How does a small helical protein grip the face of a sheet, where greasy side chains lie among polar ones and much of the backbone is already hydrogen bonded? That was the problem posed by this site on a MoaF-like domain-containing protein from Pseudomonadota.

The target sequence was: MSTPNTSRPLFAGRSFRVDYDGLSAHNIYSEDGKTIRYAIVSGAYAGASGEAQCQWQEVSDGVYAISWQEADGATVVHIDDFIDGRSQAYFTAVDQGFYRMQGPLTELAIQDAQDI

The starting minibinder, 63 residues long, was: VNFNLLTPNGLIARISAAIERLTREAKRAGLSSREDLERLTEQIAEAVRRISLEWYREQGLVQ

Co-folded model of the target and the binder:
């Protein structure tokens, strides 16, 4: 038996770039899909990075809700469409800010993912 | 503040439960079009906003 009743999400073991208006990031997912390492590569927060345990739910074929909490308490939820290459992000800051961003979702080549 | 994701009342646990419920309800209603997915996505965004704010308030992080 190769894999008991658990399926891996489409993004497991893969790395992606998201390009939102004013912010771009690299998102690197662990082989089992339970951990994300993220790095903001452009915009006002460029250079910020972290690692978190993430949760996911496939909401439609190839479309995932992926959520995690950052070390400062901020909430990040993505709706990522891996078929159409589009991402939405909902960022909730501890100071009551709620932000929505969207844009292209592109898979990174292995050499472009920084800390795998 | 300790943001322990393993706690049943943790923020991500609450958000994940809401997403699961909204997705299940949308699939029961016949989630089949881009418009249906956009509607689900808007419901998820609103749930994330509300649940996060409530959780932060419970933790004493906001007024």
């Amino acid at each position: 038996m190769s894999t008991p009743n658990t399926s891996r999400p489409l993004f497991a073991g893969r790395s992606f770039r998201v390009d939102y208006d004013g912010l771009s990031a690299h998102n690197i997912y662990s082989e089992d899909g339970k951990t994300i390492r993220y790095a903001i590569v452009s915009g006002a927060y460029a250079g910020a990075s972290g690692e978190a345990q993430c949760q996911w739910q496939e909401v439609s074929d190839g479309v995932y809700a992926i959520s995690w909490q950052e070390a400062d308490g901020a909430t990040v939820v993505h709706i990522d469409d891996f078929i159409d290459g589009r991402s939405q992000a909902y960022f909730t800051a501890v100071d009551q800010g709620f932000y929505r961003m969207q844009g292209p979702l592109t898979e990174l080549a292995i050499q472009d993912a920084q800390d795998i | 503040v300790n943001f322990n994701l393993l706690t049943p009342n943790g923020l991500i646990a609450r958000i994940s439960a809401a997403i699961e419920r909204l997705t299940r309800e949308a699939k029961r209603a016949g989630l089949s079009s881009r418009e249906d997915l956009e509607r689900l996505t808007e419901q998820i965004a609103e749930a994330v906003r509300r649940i996060s704010l409530e959780w932060y308030r419970e933790q004493g992080l906001v007024q």

All structures and outcomes here were computed, not measured. Each design was compared with the baseline, the best sequence up to that point. Residues belong to the binder unless marked as the target's.

The first design, R34I/Q63A, made predicted binding much weaker. R34, on the second helix, had formed a salt bridge with target D84, which isoleucine could not replace. Position 63 had no stable contact either way, so the lost charge pair was the likelier cause.

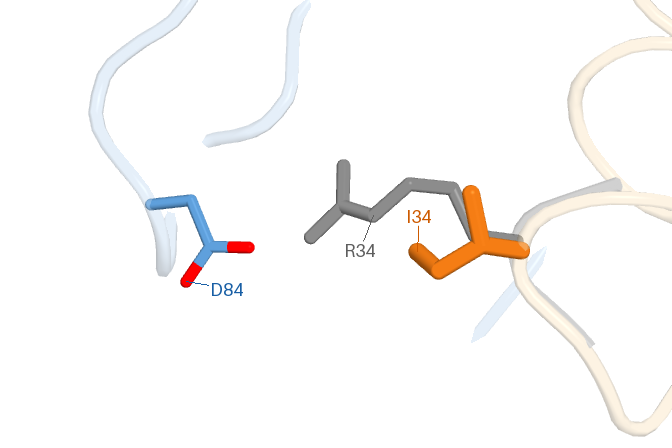
R34I beside target D84, with the old side chain gray, the new one orange and the target blue. Only one of the repeated predictions is pictured each time, with dashes for its possible hydrogen bonds; the text goes by what most predictions agree on, which may be fewer bonds.

With T41W/V62H, predicted binding was weaker. On the second helix, W41 kept the backbone hydrogen bond to target Y90 and added packing on target V59, V63 and I79. In the tail, H62 traded target Q96 for target V94 and D95. These broader contacts did not explain the decline.

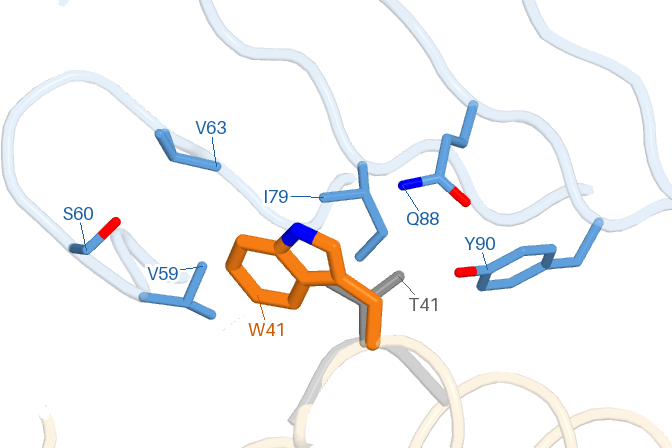
T41W among target V59, V63, I79 and Y90.

W55Y/Q63H left predicted binding about the same. W55, late in the second helix, had only grazed target Q69, and neither new residue held a contact, suggesting there was little to lose.

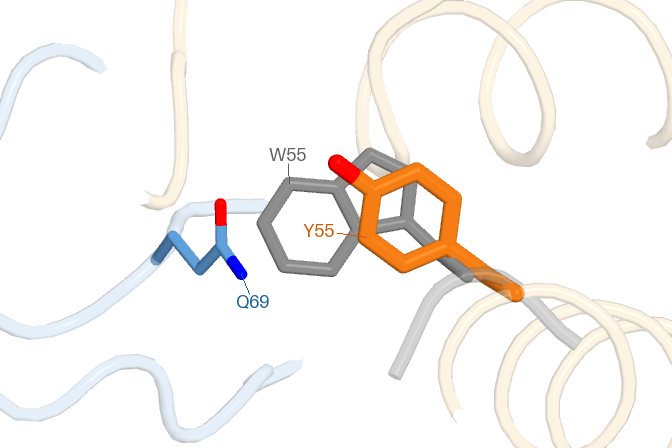
W55Y near target Q69.

F3W/I44V made little difference to predicted binding. In the opening loop, tryptophan spread over target Q69, A71, D72 and G73, where phenylalanine had only brushed the glutamine. On the second helix, position 44 exchanged target I79 for target Y90. The added surface brought no net benefit.

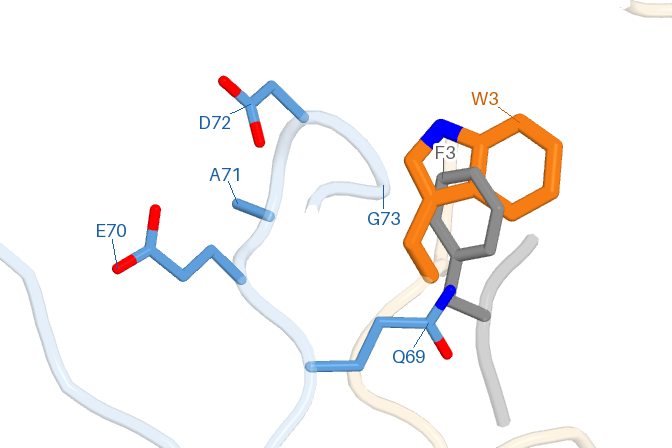
F3W with target Q69, A71, D72 and G73.

For R34K/Y56V, predicted binding was much weaker, and the complex could not be modelled reliably. Y56, on the second helix, had packed against target G73, T92 and V94 while hydrogen bonding to target T75 and nearby backbone. Valine has neither ring nor hydroxyl, so it probably cost more than the charge-preserving lysine opposite target D84.

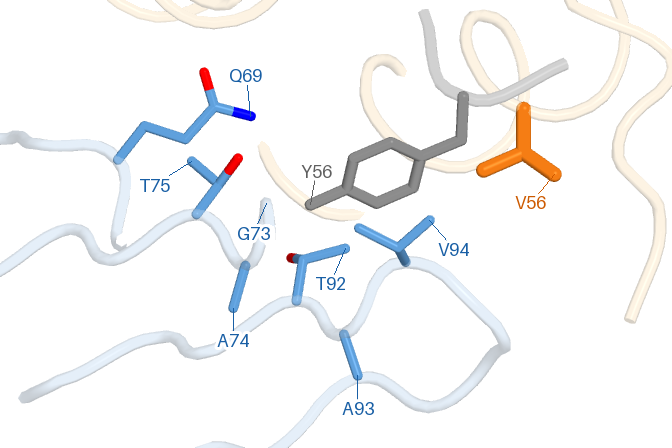
Y56V with target G73, T75, T92 and V94.

L11R/E42G weakened predicted binding. Early in the first helix, R11 replaced leucine's packing on target Q69 with hydrogen bonds to target Q69, T75 and the G73 backbone. Glycine, however, removed the salt bridge from E42 to target R100 and may have loosened the second helix.

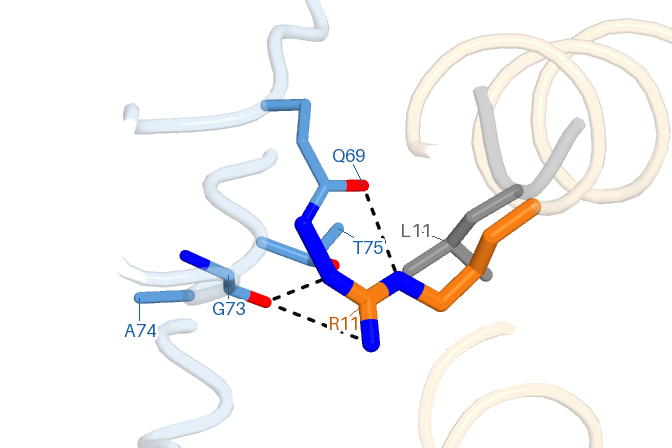
L11R beside target Q69, G73 and T75.

Predicted binding was far weaker for S52L/Y56M, whose placement was uncertain. Leucine may have crowded the spot where the small S52 had met target T92. A helical turn away, methionine could not supply tyrosine's hydroxyl.

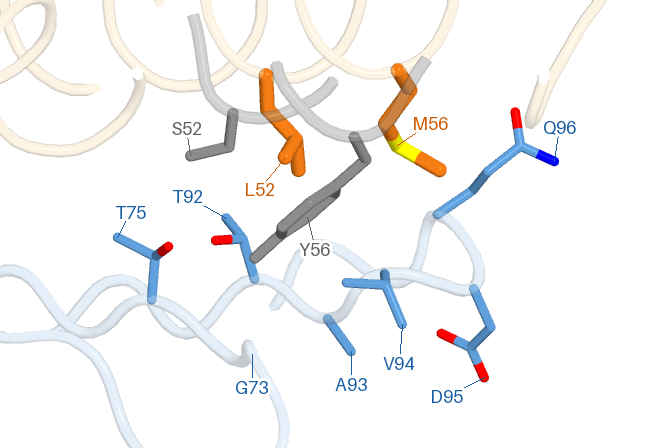
S52L and Y56M with target G73, T75, T92 and V94.

I19L/R49G gave much weaker predicted binding. I19, on the first helix, had rested on target Q57 and A65, whereas leucine only skimmed the alanine. On the second helix, glycine gave up most of arginine's packing against target F98. Both helices seemed to lose some grip.

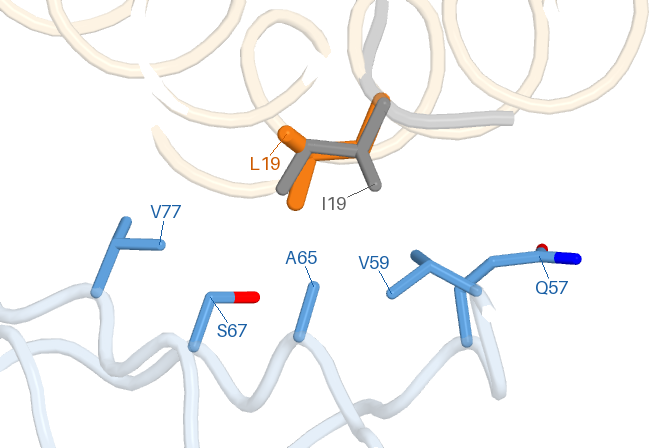
I19L near target Q57 and A65.

With K27R/L31I, predicted binding was essentially unchanged. R27 turned a glancing contact into a hydrogen bond with the backbone of target E58, while position 31, between the helices, still only brushed target V59. A bond at the rim may gain little because water competes for it.

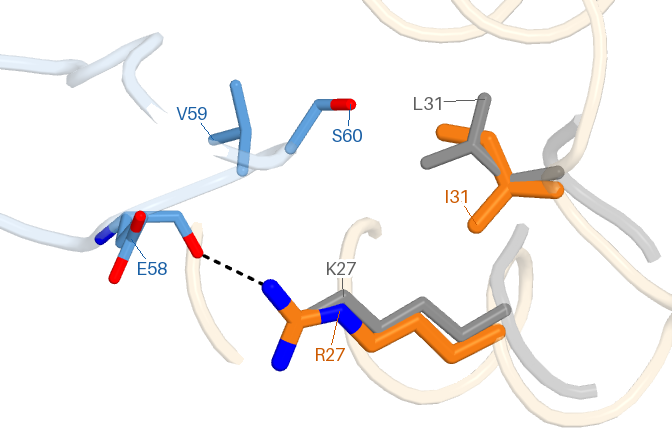
K27R and L31I alongside target E58, V59 and S60.

F3Y/T23E left predicted binding much weaker. Y3 lay against target V94 instead of near target Q69, and E23, on the first helix, still met target V59. Placing a charge against that hydrophobic side chain may have been costly, though the altered loop contact could also have mattered.

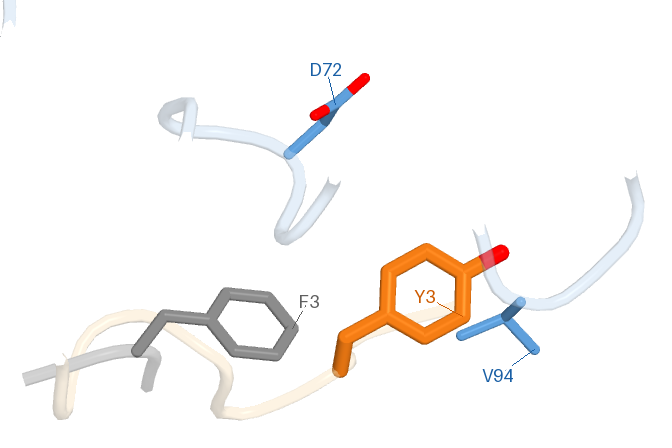
F3Y with target D72 and V94, the old binder overlaid on the new pose.

For I19V/T23Y, predicted binding was far weaker, with no dependable model of the complex. Valine shortened the side chain that had reached target Q57 and A65, and tyrosine may have been too bulky for threonine's place against target V59.

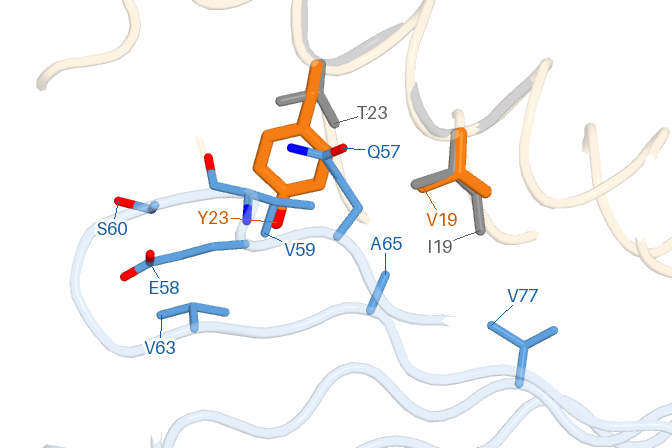
I19V and T23Y overlaid on the earlier pose, near target Q57, V59 and A65.

I15W/A45D greatly weakened predicted binding and left the binding geometry unresolved. I15 had sat lightly over target S67, T75 and V77, perhaps without room for tryptophan. Aspartate put a charge where alanine's methyl group had met the ring of target Y90.

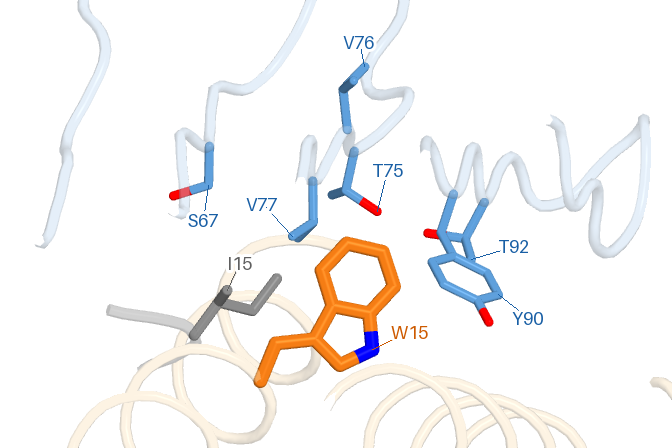
I15W with target S67, T75 and V77.

Predicted binding for T23M/V48Y was much weaker, again without a trustworthy arrangement. T23 had fitted against target V59, and V48, midway along the second helix, against target V77 and Y90. Enlarging both plausibly held the helices off the sheet.

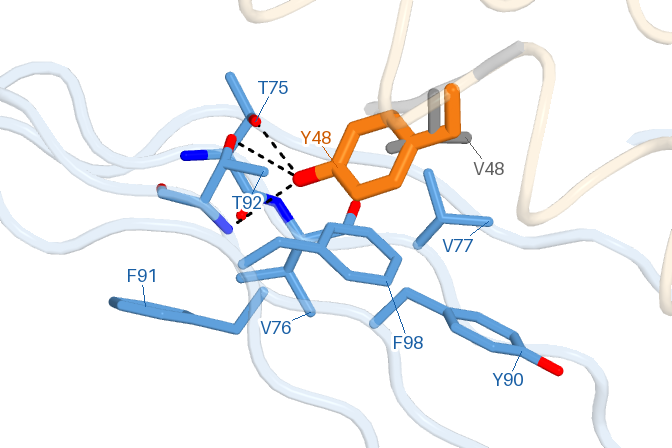
V48Y among target V77, Y90, T92 and F98.

I44T/S52T produced far weaker predicted binding, and the binder could not be placed with confidence. Threonine made the contact with target I79 smaller and more polar, and added a methyl group beside target T92. Either could have spoiled a close fit.

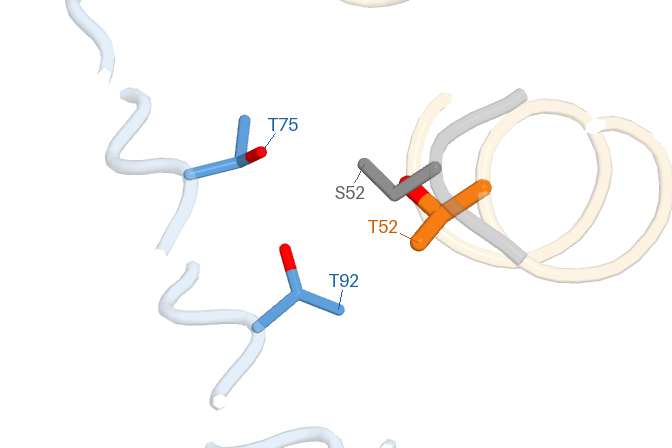
S52T beside target T75 and T92.

With T41Y/Y56T, predicted binding was weaker, so the starting sequence remained the baseline. Y41 packed against target V63 and I79 but lost the backbone hydrogen bond to target Y90. T56 kept none of tyrosine's network around target G73, T75 and T92, a likely source of the loss.

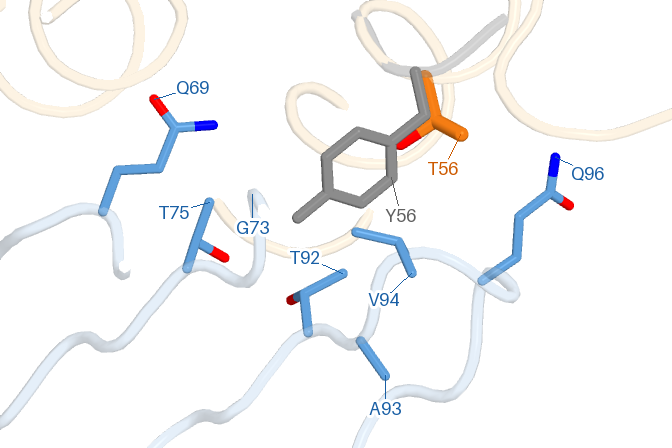
Y56T with target G73, T75, T92 and V94.

L11P/V62I made predicted binding much stronger and became the baseline. P11 retained the contact with target Q69 and added target T75, while I62 stayed on target Q96. The opening loop also engaged: N2 packed against target A71, F3 formed a backbone-to-backbone hydrogen bond with that alanine, and N4 bonded to the backbone of target E51. Proline's rigid ring suits the start of a helix and may have steered the preceding loop onto the target, although neither mutation was tested alone.

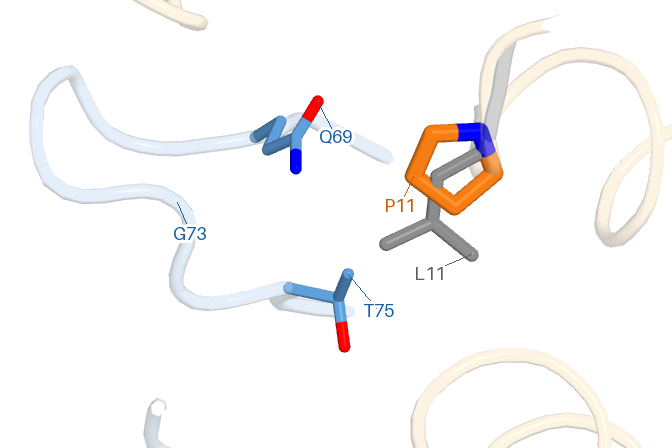
L11P beside target Q69, G73 and T75.

Against this baseline, L5D/T41I left predicted binding about level. In the loop, D5 lay against target Q53 as leucine had. I41 kept target I79 and replaced the hydrogen bond to target Y90 with packing, while I44 and V48 lost hold of that ring, apparently an even trade.

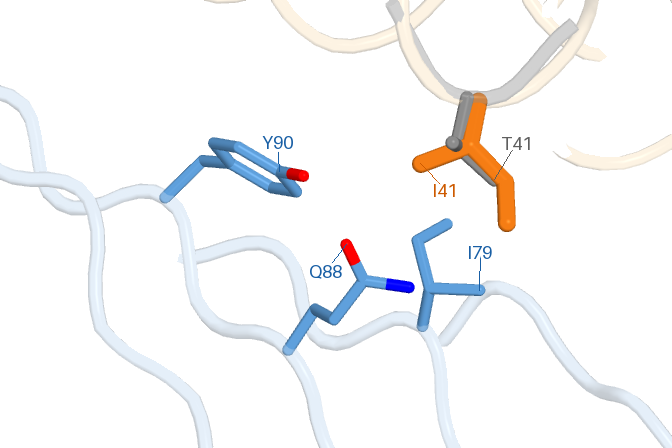
T41I with target I79, Q88 and Y90.

S16A/T41I brought no clear change in predicted binding. On the first helix, A16 swapped a hydrogen bond to target Q55 for simple packing, and I41 settled against target I79, Q88 and Y90. Nonpolar contact seemed able to stand in for hydrogen bonding at both positions.

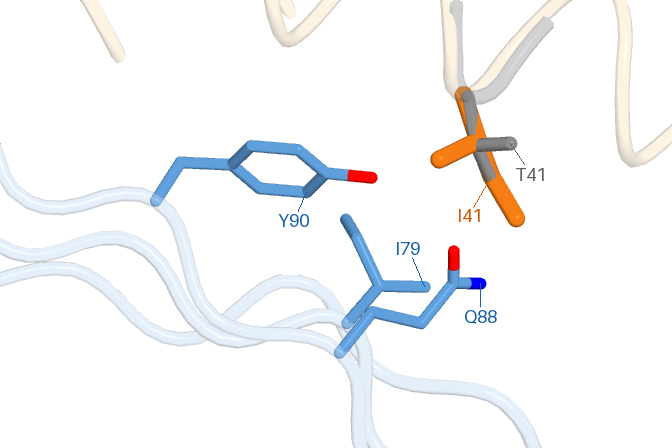
T41I in this design, near target I79, Q88 and Y90.

With L5K/V48S, predicted binding was stronger, and both mutations were kept. K5 preserved the contact with target Q53. S48 gave up valine's packing on target V77 and Y90, touching those residues and their neighbors only lightly. Elsewhere, I12 gained target Q55 and I15 gained target T75, though hydrogen bonds from T41 to target Y90 and from Y56 to the target T75 backbone disappeared. Serine may have let the helices settle differently, or lysine may have better suited a polar edge; the pair could not separate these ideas.

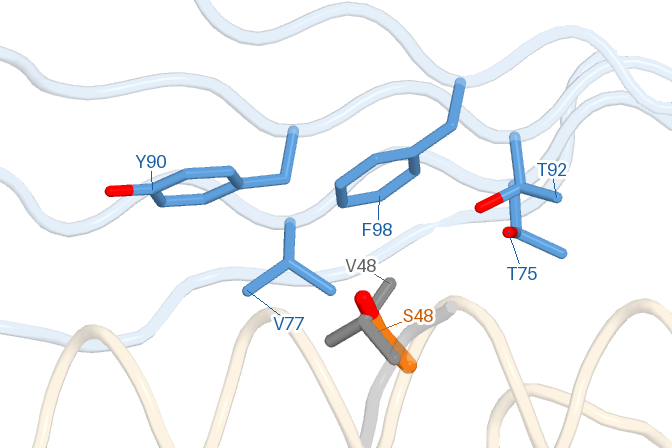
V48S among target T75, V77, Y90, T92 and F98.

The best design overall therefore carried L5K/L11P/V48S/V62I, with a confidently modelled interface and much stronger predicted binding than the start.

Its sequence was: VNFNKLTPNGPIARISAAIERLTREAKRAGLSSREDLERLTEQIAEASRRISLEWYREQGLIQ

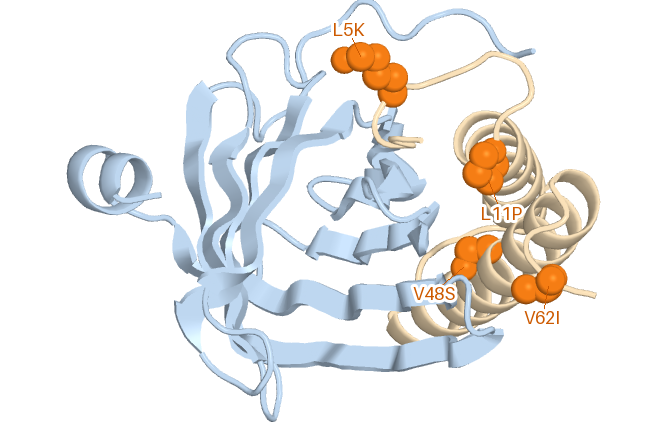
The final complex, with the target pale blue, the binder pale orange and side chains that differ from the start as orange spheres.

So what did this target want? Because mutations came in pairs, the lesson for any one position remained an inference. The predictions favored proline at 11 together with isoleucine at 62, and an opening loop hydrogen bonded to the backbone of target E51, Q53 and A71. Across the sheet, they favored aliphatic packing from I12, I15, I19 and I44, with compact side chains at 23, 45, 48 and 52. They also favored keeping the ring and hydroxyl of Y56 near target G73 and T92, the long R49 against target F98, and the positive R34 opposite target D84.

Position 5 accepted either charge, and position 41 took threonine or isoleucine, whereas aromatics there appeared only in designs with weaker predicted binding. The predictions likewise argued against extra bulk at 15, 23, 48 or 52, acids facing target V59 or Y90, glycine in the second helix, and replacing I19 or Y56. Fit appeared to matter more than simply touching more of the target.